# Substitutions in a minibinder against an Aquimarina DUF3347 protein

The target is a DUF3347 domain-containing protein from Aquimarina.

Target sequence: MALAGVSCNKDKKPESVTIDDHENEIADYNKTDSRSEVKFSDAKIQEIYSLYLSVKAALVNSESSIVQEETKKLEAVIEDSEENDQLKAVSKLISLTKDIKKQRDFFVTLTSEVEKLVSKAEITSGEVYKQFCPMAFDGEGGYWLSDSKEVRNPYYGKKMLVCGNVEKTFK

Starting minibinder: MSKKKRKRMKKQVKLALIILQGRESKKTDEFADVVMDYAEKNGFDDLEELMKSVGLEKFWKRLQ

The predicted pose of the binder on its target:
């Protein structure tokens, strides 16, 4: 059994990450110093991926109303086909609730379905990172996709923002 | 809708959700309540119409 080097300690905070005197400002917890600008040859996959990332960003920021708005957009752009049944359905279901915990539970399924598309897609430039937090969901763990190697955890948001590691890179 | 009918419909919604997720999670029952609340708010009294409205019809039909 391989022991993954996962950073999930709540006490582990990068020394350079400080909450300065502007704690009253609205923070974007999904902000990173670098992002991979990924390009897919398939424009529909590109659109789905972009909306997936906006859903993930809203979850990182614990903004359940924005999660609803973005998953509604995502559902609308997914073509009604047998291949897309699960992806389209989970997008619709997430849009039905303002409960962040239920949204995060079904985001596990949304991630799995988007990963299926990304894994078969032709990536013409950039990279997609599959990340994992082993503490999510009472220790079951949770995956997500990201355009940055920097971890911004959508299952915990600011409570354990950097809990996770890159497990796989699609390129 | 009646309590008896809600319970019957919720059972089917829950089964469809399990098929969609590929597992039953600790939140599946609570999410079935989200769907049933949506049904009551929007006046759905027919299971098939509800399943179509929330995108669960294809998963529910796998149980038929």
């Amino acid at each position: 059994m391989a022991l993954a080097g996962v950073s999930c300690n709540k006490d582990k905070k990068p020394e350079s990450v400080t909450i300065d005197d502007h704690e009253n400002e609205i923070a974007d917890y999904n902000k990173t110093d670098s992002r991979s600008e990924v390009k897919f040859s398939d424009a529909k996959i590109q659109e789905i991926y972009s909306l997936y990332l906006s859903v993930k960003a809203a979850l990182v920021n614990s903004e359940s109303s924005i999660v609803q708005e973005e998953t509604k957009k995502l559902e609308a752009v997914i073509e009604d086909s047998e291949e897309n049944d699960q992806l389209k359905a989970v997008s619709k279901l997430i849009s039905l609730t303002k409960d962040i915990k239920k949204q995060r539970d079904f985001f596990v399924t949304l991630t799995s379905e988007v990963e299926k598309l990304v894994s078969k897609a032709e990536i013409t430039s950039g990279e997609v990172y599959k990340q994992f937090c082993p503490m999510a969901f009472d220790g079951e763990g949770g995956y997500w996709l990201s355009d940055s190697k920097e971890v911004r955890n959508p299952y915990y948001g600011k409570k354990m923002l950097v809990c996770g590691n890159v497990e796989k890179t699609f390129k | 809708m009646s309590k008896k009918k809600r319970k019957r419909m919720k059972k089917q919604v829950k089964l469809a959700l399990i098929i969609l997720q590929g597992r039953e999670s600790k939140k599946t029952d609570e999410f079935a309540d989200v769907v049933m609340d949506y049904a009551e708010k929007n006046g759905f009294d027919d299971l098939e119409e509800l399943m179509k409205s929330v995108g669960l019809e294809k998963f529910w039909k796998r149980l038929q």

Every structure here is computed, and every binding outcome is inferred from those models rather than measured.

## Trial 1: L20→H

In the binder's first helix, L20 rests against target Q86 and A89. Can histidine take its place?

Prediction: A large loss. The binder no longer docks convincingly, perhaps because a polar ring suits this spot less than leucine's hydrocarbon.

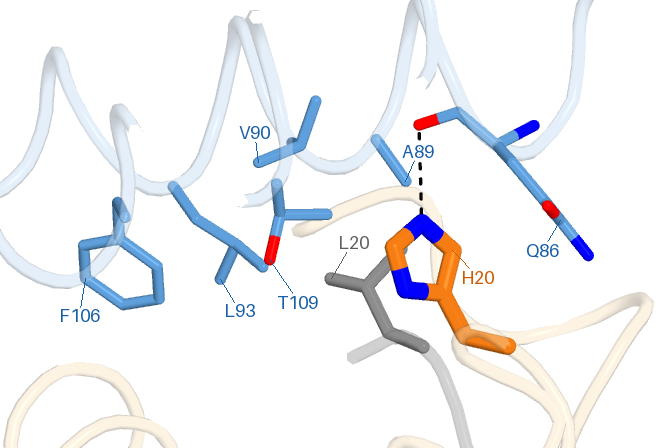
L20→H near target Q86, A89 and L93, with the old side chain gray, the new one orange and target residues blue. The close-ups each come from a single predicted structure, whose polar contacts are dashed; the text follows the consensus of the predictions, so the two can differ.

## Trial 2: F59→H

F59, in the binder's fourth helix, lies against target D85, Q86 and A89. What does a smaller, polar ring do?

Prediction: Predicted affinity falls. H59 hydrogen-bonds to Q86 but leaves D85 and A89, and the new bond apparently cannot repay the lost packing.

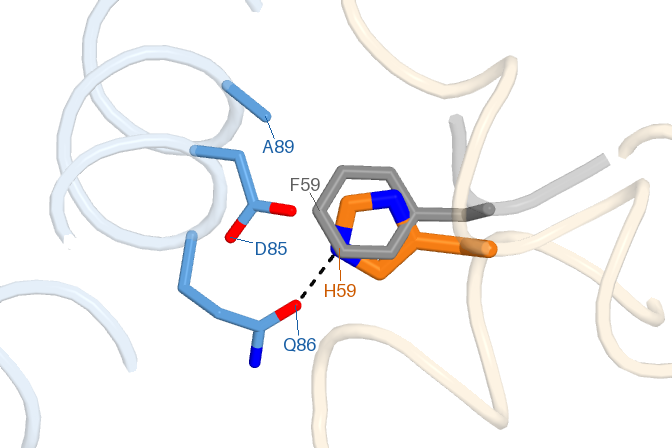
F59→H beside target D85, Q86 and A89.

## Trial 3: V34→I

From the binder's second helix, V34 touches target L96, T97 and K102. What happens with one more carbon?

Prediction: The predicted effect is strongly negative. The binding arrangement becomes uncertain, suggesting that there is little spare room here.

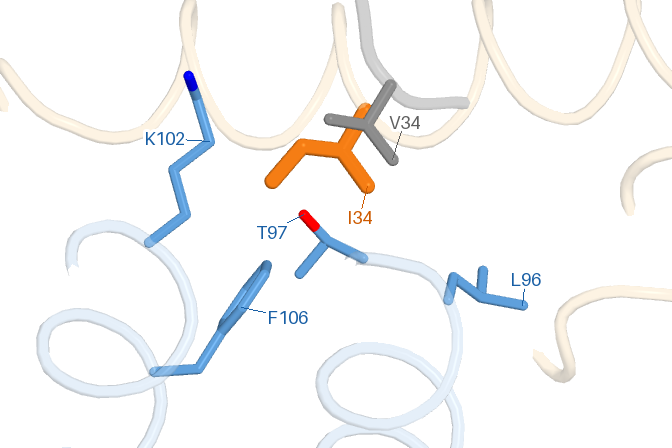
V34→I among target L96, T97 and K102.

## Trial 4: K27→S

Binder K27, also in the second helix, leans on target D105. How does a short serine fare?

Prediction: A large loss, with no reliable placement for the binder. Serine probably cannot supply the contact surface of lysine's long stem.

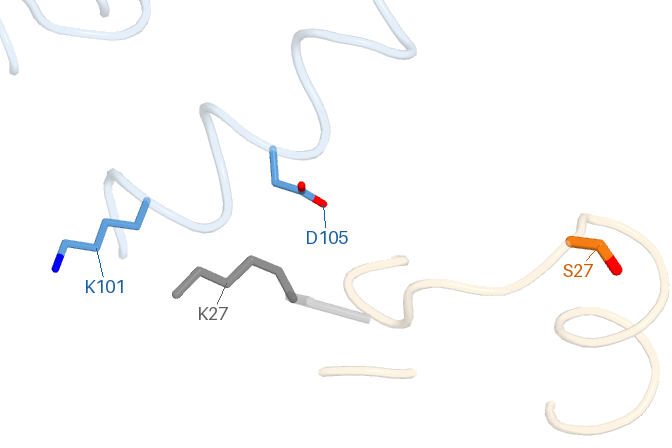
K27→S overlaid on the earlier pose, near target K101 and D105.

## Trial 5: V35→G

V35, in the binder's second helix, only grazes target L93. Does removing its side chain matter?

Prediction: Predicted affinity drops sharply, and the pose is unresolved. So faint a contact hardly explains this, but glycine may weaken the helix or the binder's core.

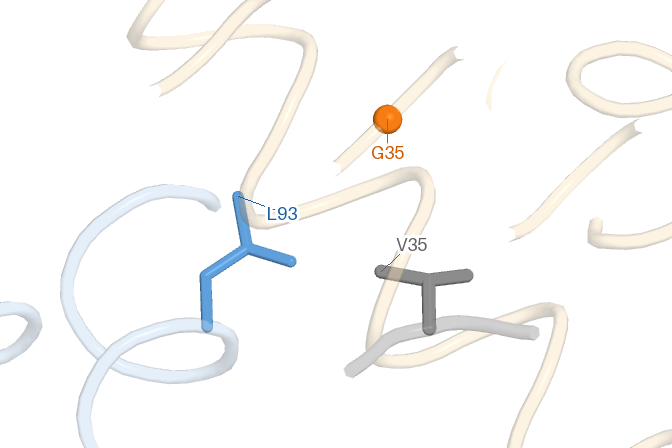
V35→G overlaid on the earlier pose, near target L93.

## Trial 6: G55→F

G55, in the binder's third helix, just brushes target A89. What does adding an aromatic ring do?

Prediction: A gain, and G55→F enters the working design. F55 settles against target L93, likely burying more hydrophobic surface.

Elsewhere, binder R23 gains a salt bridge to target E140, while binder E30 nears the like-charged D99. Binder L56 leaves L93, and K58 loses its bridge to target D80.

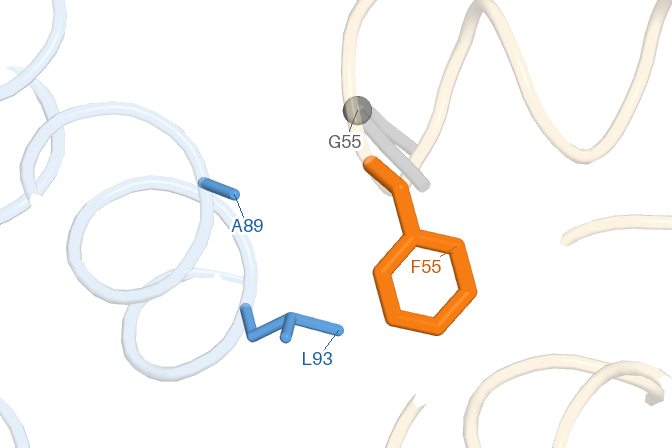
G55→F beside target A89 and L93.

## Trial 7: Q21→M

Q21, in the binder's first helix, touches target F106 and hydrogen-bonds to both the side chain and backbone of D105. Can methionine stand in?

Prediction: The substitution is predicted to impair binding severely. No dependable complex emerges, plausibly because methionine cannot reproduce the amide's hydrogen bonds.

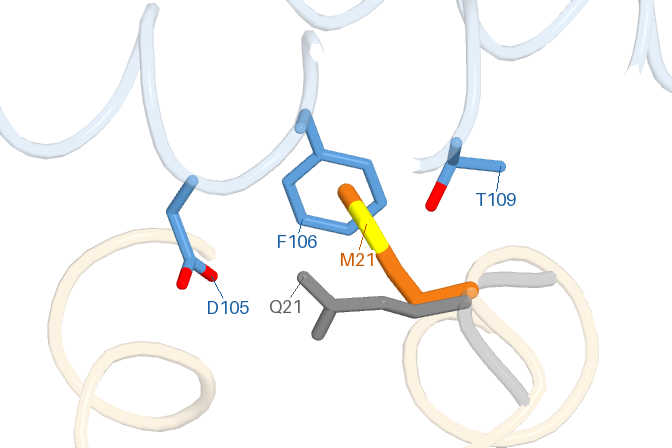
Q21→M overlaid on the earlier pose, near target D105 and F106.

## Trial 8: E49→K

E49, in the binder's third helix, makes no lasting target contact. What follows from reversing its charge?

Prediction: A large loss. K49 also stays clear of the target. Binder L56 and K58 pick up target D85 and E82, respectively, and binder E30 moves away from D99. These shifts do not explain the result.

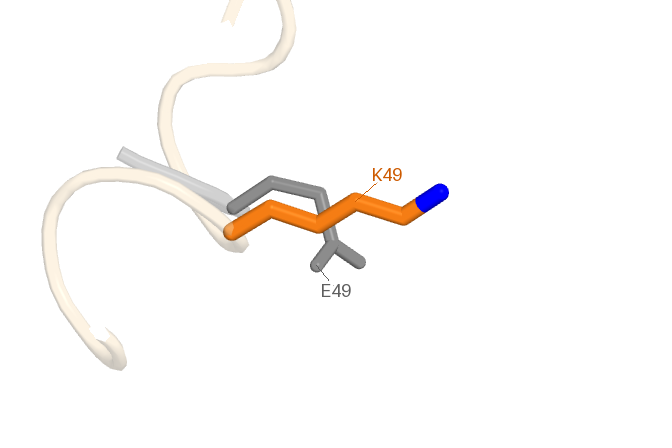
E49→K, with no target residue close enough to draw.

## Trial 9: L20→K

In the working design, L20 nestles among target Q86, A89, V90, L93 and F106. How does lysine do here?

Prediction: Predicted affinity falls steeply, and docking becomes unreliable. Together with the histidine result, this suggests that the largely hydrophobic patch disfavors polar or charged groups.

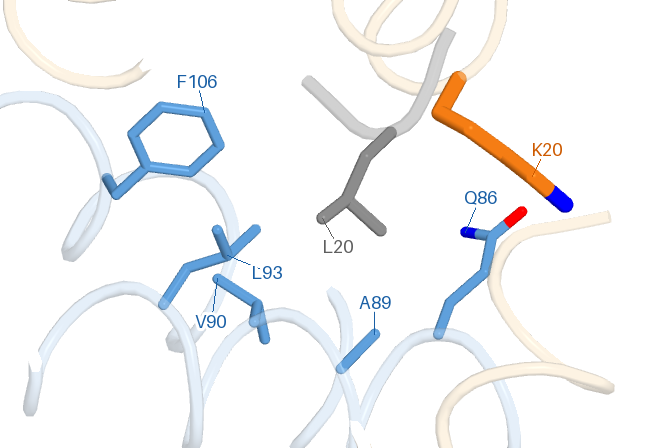
L20→K overlaid on the earlier pose, among target Q86, A89, V90, L93 and F106.

## Trial 10: F31→M

F31, in the binder's second helix, contacts target L93, T97, K102 and F106. Will a flexible hydrophobic chain serve?

Prediction: The predicted effect is heavily negative. M31 keeps F106 and reaches D105 but gives up the rest, so the ring's breadth seems important. Binder R23 also loses its salt bridges to target D105 and E140.

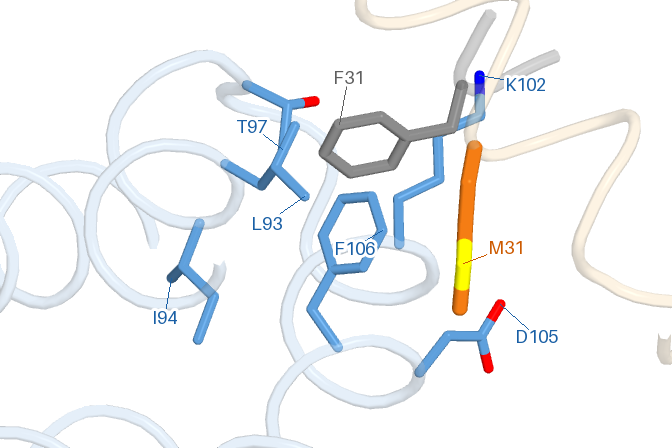
F31→M near target L93, T97, K102, D105 and F106.

## Trial 11: S53→E

S53, in the binder's third helix, makes only glancing contact with target K92. What changes with glutamate?

Prediction: Predicted affinity rises, and the working design takes on S53→E. E53 forms a salt bridge with K92, probably helped by its longer reach as well as its charge. Binder K58 also regains its bridge to target D80, and binder E30 moves away from D99.

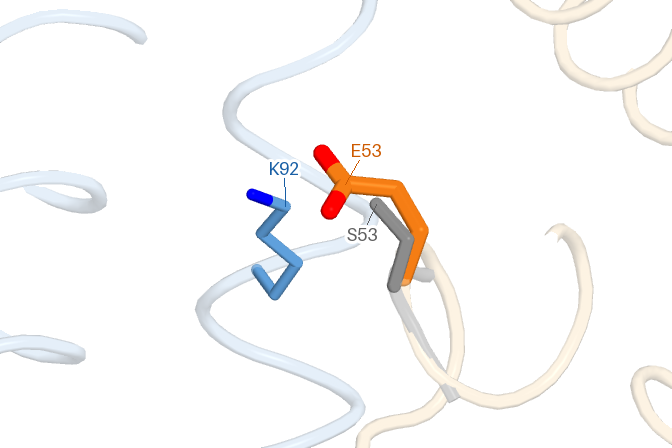
S53→E beside target K92.

## Trial 12: Q21→M

With E53 in place, binder Q21 still hydrogen-bonds to target D105 and touches F106. How does methionine fare in this setting?

Prediction: Again a large loss, without a trustworthy pose. The added salt bridge does not appear to make up for the bonds to D105.

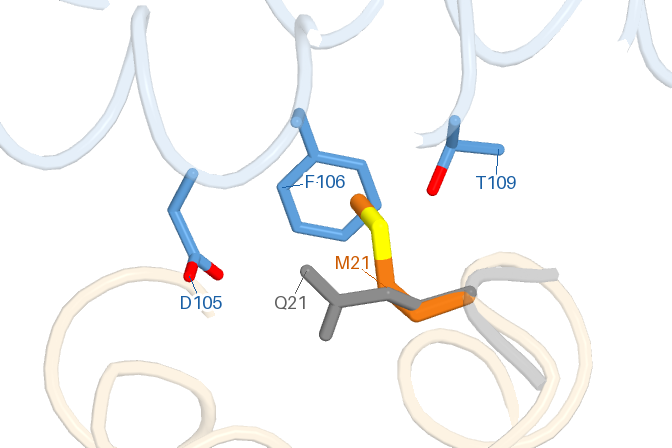
Q21→M overlaid on the earlier pose, near target D105, F106 and T109.

## Trial 13: K26→Y

K26, in a binder loop, forms a salt bridge with target D138. What does tyrosine offer instead?

Prediction: Predicted affinity declines. Y26 finds no stable partner, so the charge pair seems to be lost with nothing in return. Binder K58 also lets go of target D80 and E82.

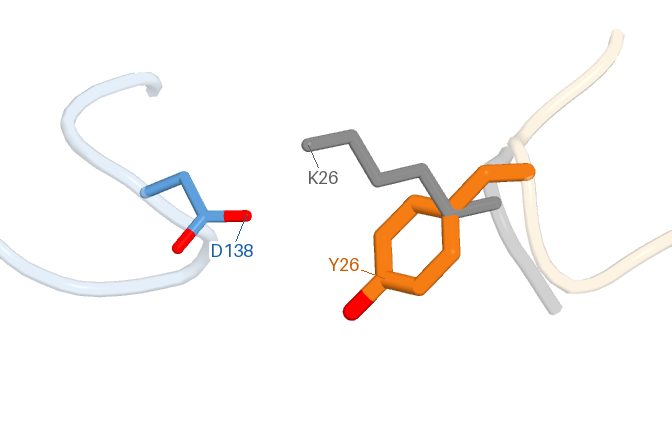
K26→Y near target D138.

## Trial 14: L17→V

L17, in the binder's first helix, sits against target L93 and F106. What is the effect of shortening it?

Prediction: A large loss, leaving the binder's position in doubt. Valine may not reach these partners, and it is also less comfortable in a helix.

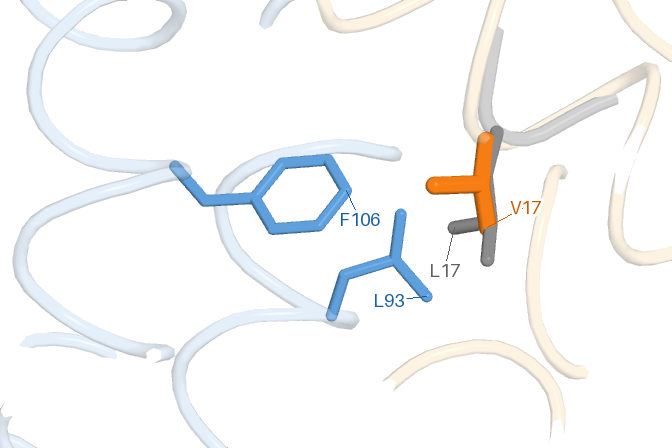
L17→V beside target L93 and F106.

## Trial 15: L17→Y

What if binder L17 meets the same target residues, L93 and F106, as a larger tyrosine?

Prediction: This is predicted to impair binding greatly, and no clear docking results. With both smaller and larger replacements faring badly, the site seems to favor leucine's particular shape.

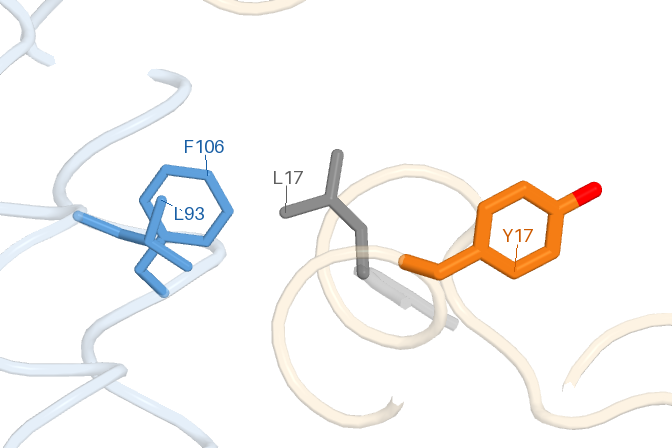
L17→Y beside target L93 and F106.

## Trial 16: E30→D

E30, in the binder's second helix, makes a salt bridge with target K102. Does the same charge on a shorter chain work?

Prediction: The predicted effect is strongly negative. D30 scarcely meets K102, suggesting that the bridge needs glutamate's length. Binder R62 also loses its packing against target Q86.

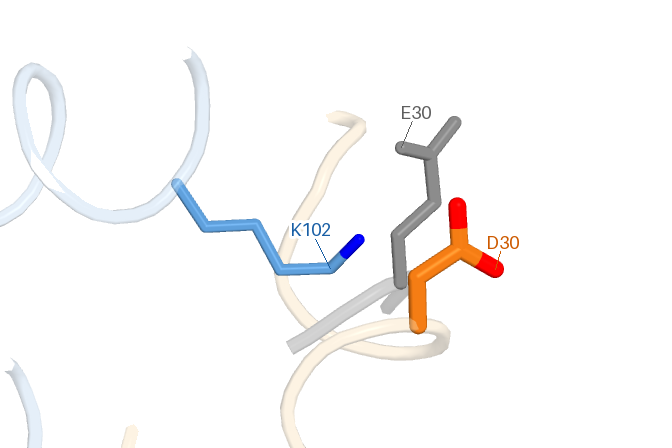
E30→D beside target K102.

## Trial 17: K27→L

Binder K27 now lies along target K101 and D105. How does leucine compare?

Prediction: The substitution is predicted to improve binding and joins the working design. L27 keeps both contacts and adds target K102. Leucine likely packs against the lysines' hydrocarbon stems without repelling their charges, offering bulk that serine lacks. The gain comes even though binder K58 loses its bridge to target D80 and binder E30 again nears D99.

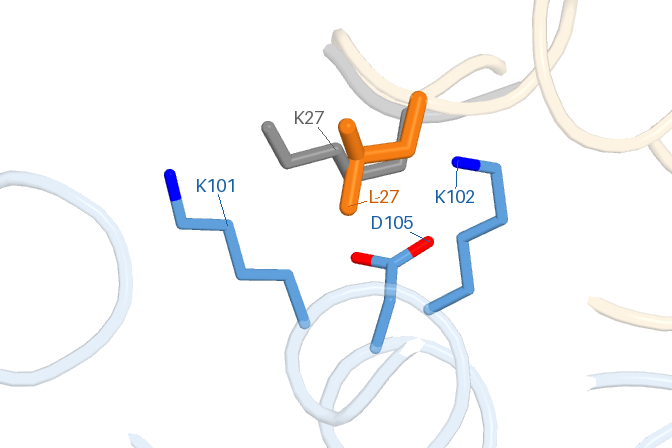
K27→L among target K101, K102 and D105.

## Trial 18: E53→F

Binder E53 pairs with the charge of target K92. What happens with phenylalanine there?

Prediction: A loss. F53 lies against K92, but that packing seems worth less than the salt bridge.

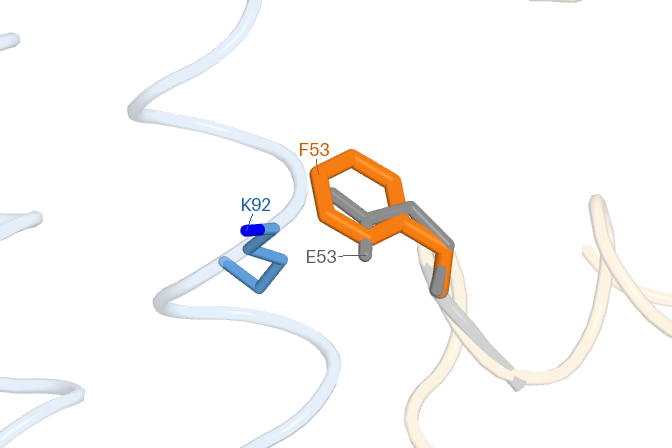
E53→F beside target K92.

## The final design

The best design overall carries K27→L/S53→E/G55→F. It shows a large predicted gain over the start, and its interface is modelled with confidence.

Final sequence: MSKKKRKRMKKQVKLALIILQGRESKLTDEFADVVMDYAEKNGFDDLEELMKEVFLEKFWKRLQ

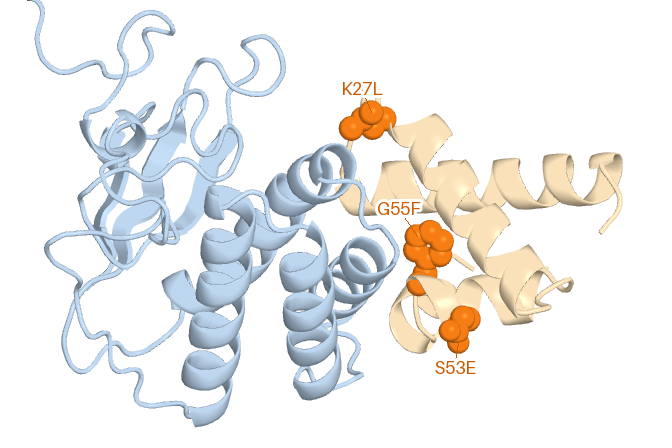
The final complex, with the target pale blue, the binder pale orange and side chains that differ from the start as orange spheres.

## What this target wants from a binder

The predictions favor a closely fitted hydrophobic center around target L93 and F106. On the binder, that means leucine at 17 and 20 and phenylalanine at 31 and 55. Nearby, they favor compact V34 against target K102, leucine at 27 along K101 and K102, and F59 over D85, Q86 and A89.

Around this center, the models prefer polar side chains with the right chemistry and reach. Binder Q21 hydrogen-bonds to target D105, and K26 pairs with D138. Glutamates at binder positions 30 and 53 pair with target K102 and K92, respectively.

The predictions argue against polar groups at 20 or 59, resizing 17 or 34, giving up the ring at 31, shortening 30, putting serine at 27, and trading hydrogen bonds or salt bridges for packing alone. Even residues with little target contact call for care, since V35→G and E49→K each bring a large predicted loss.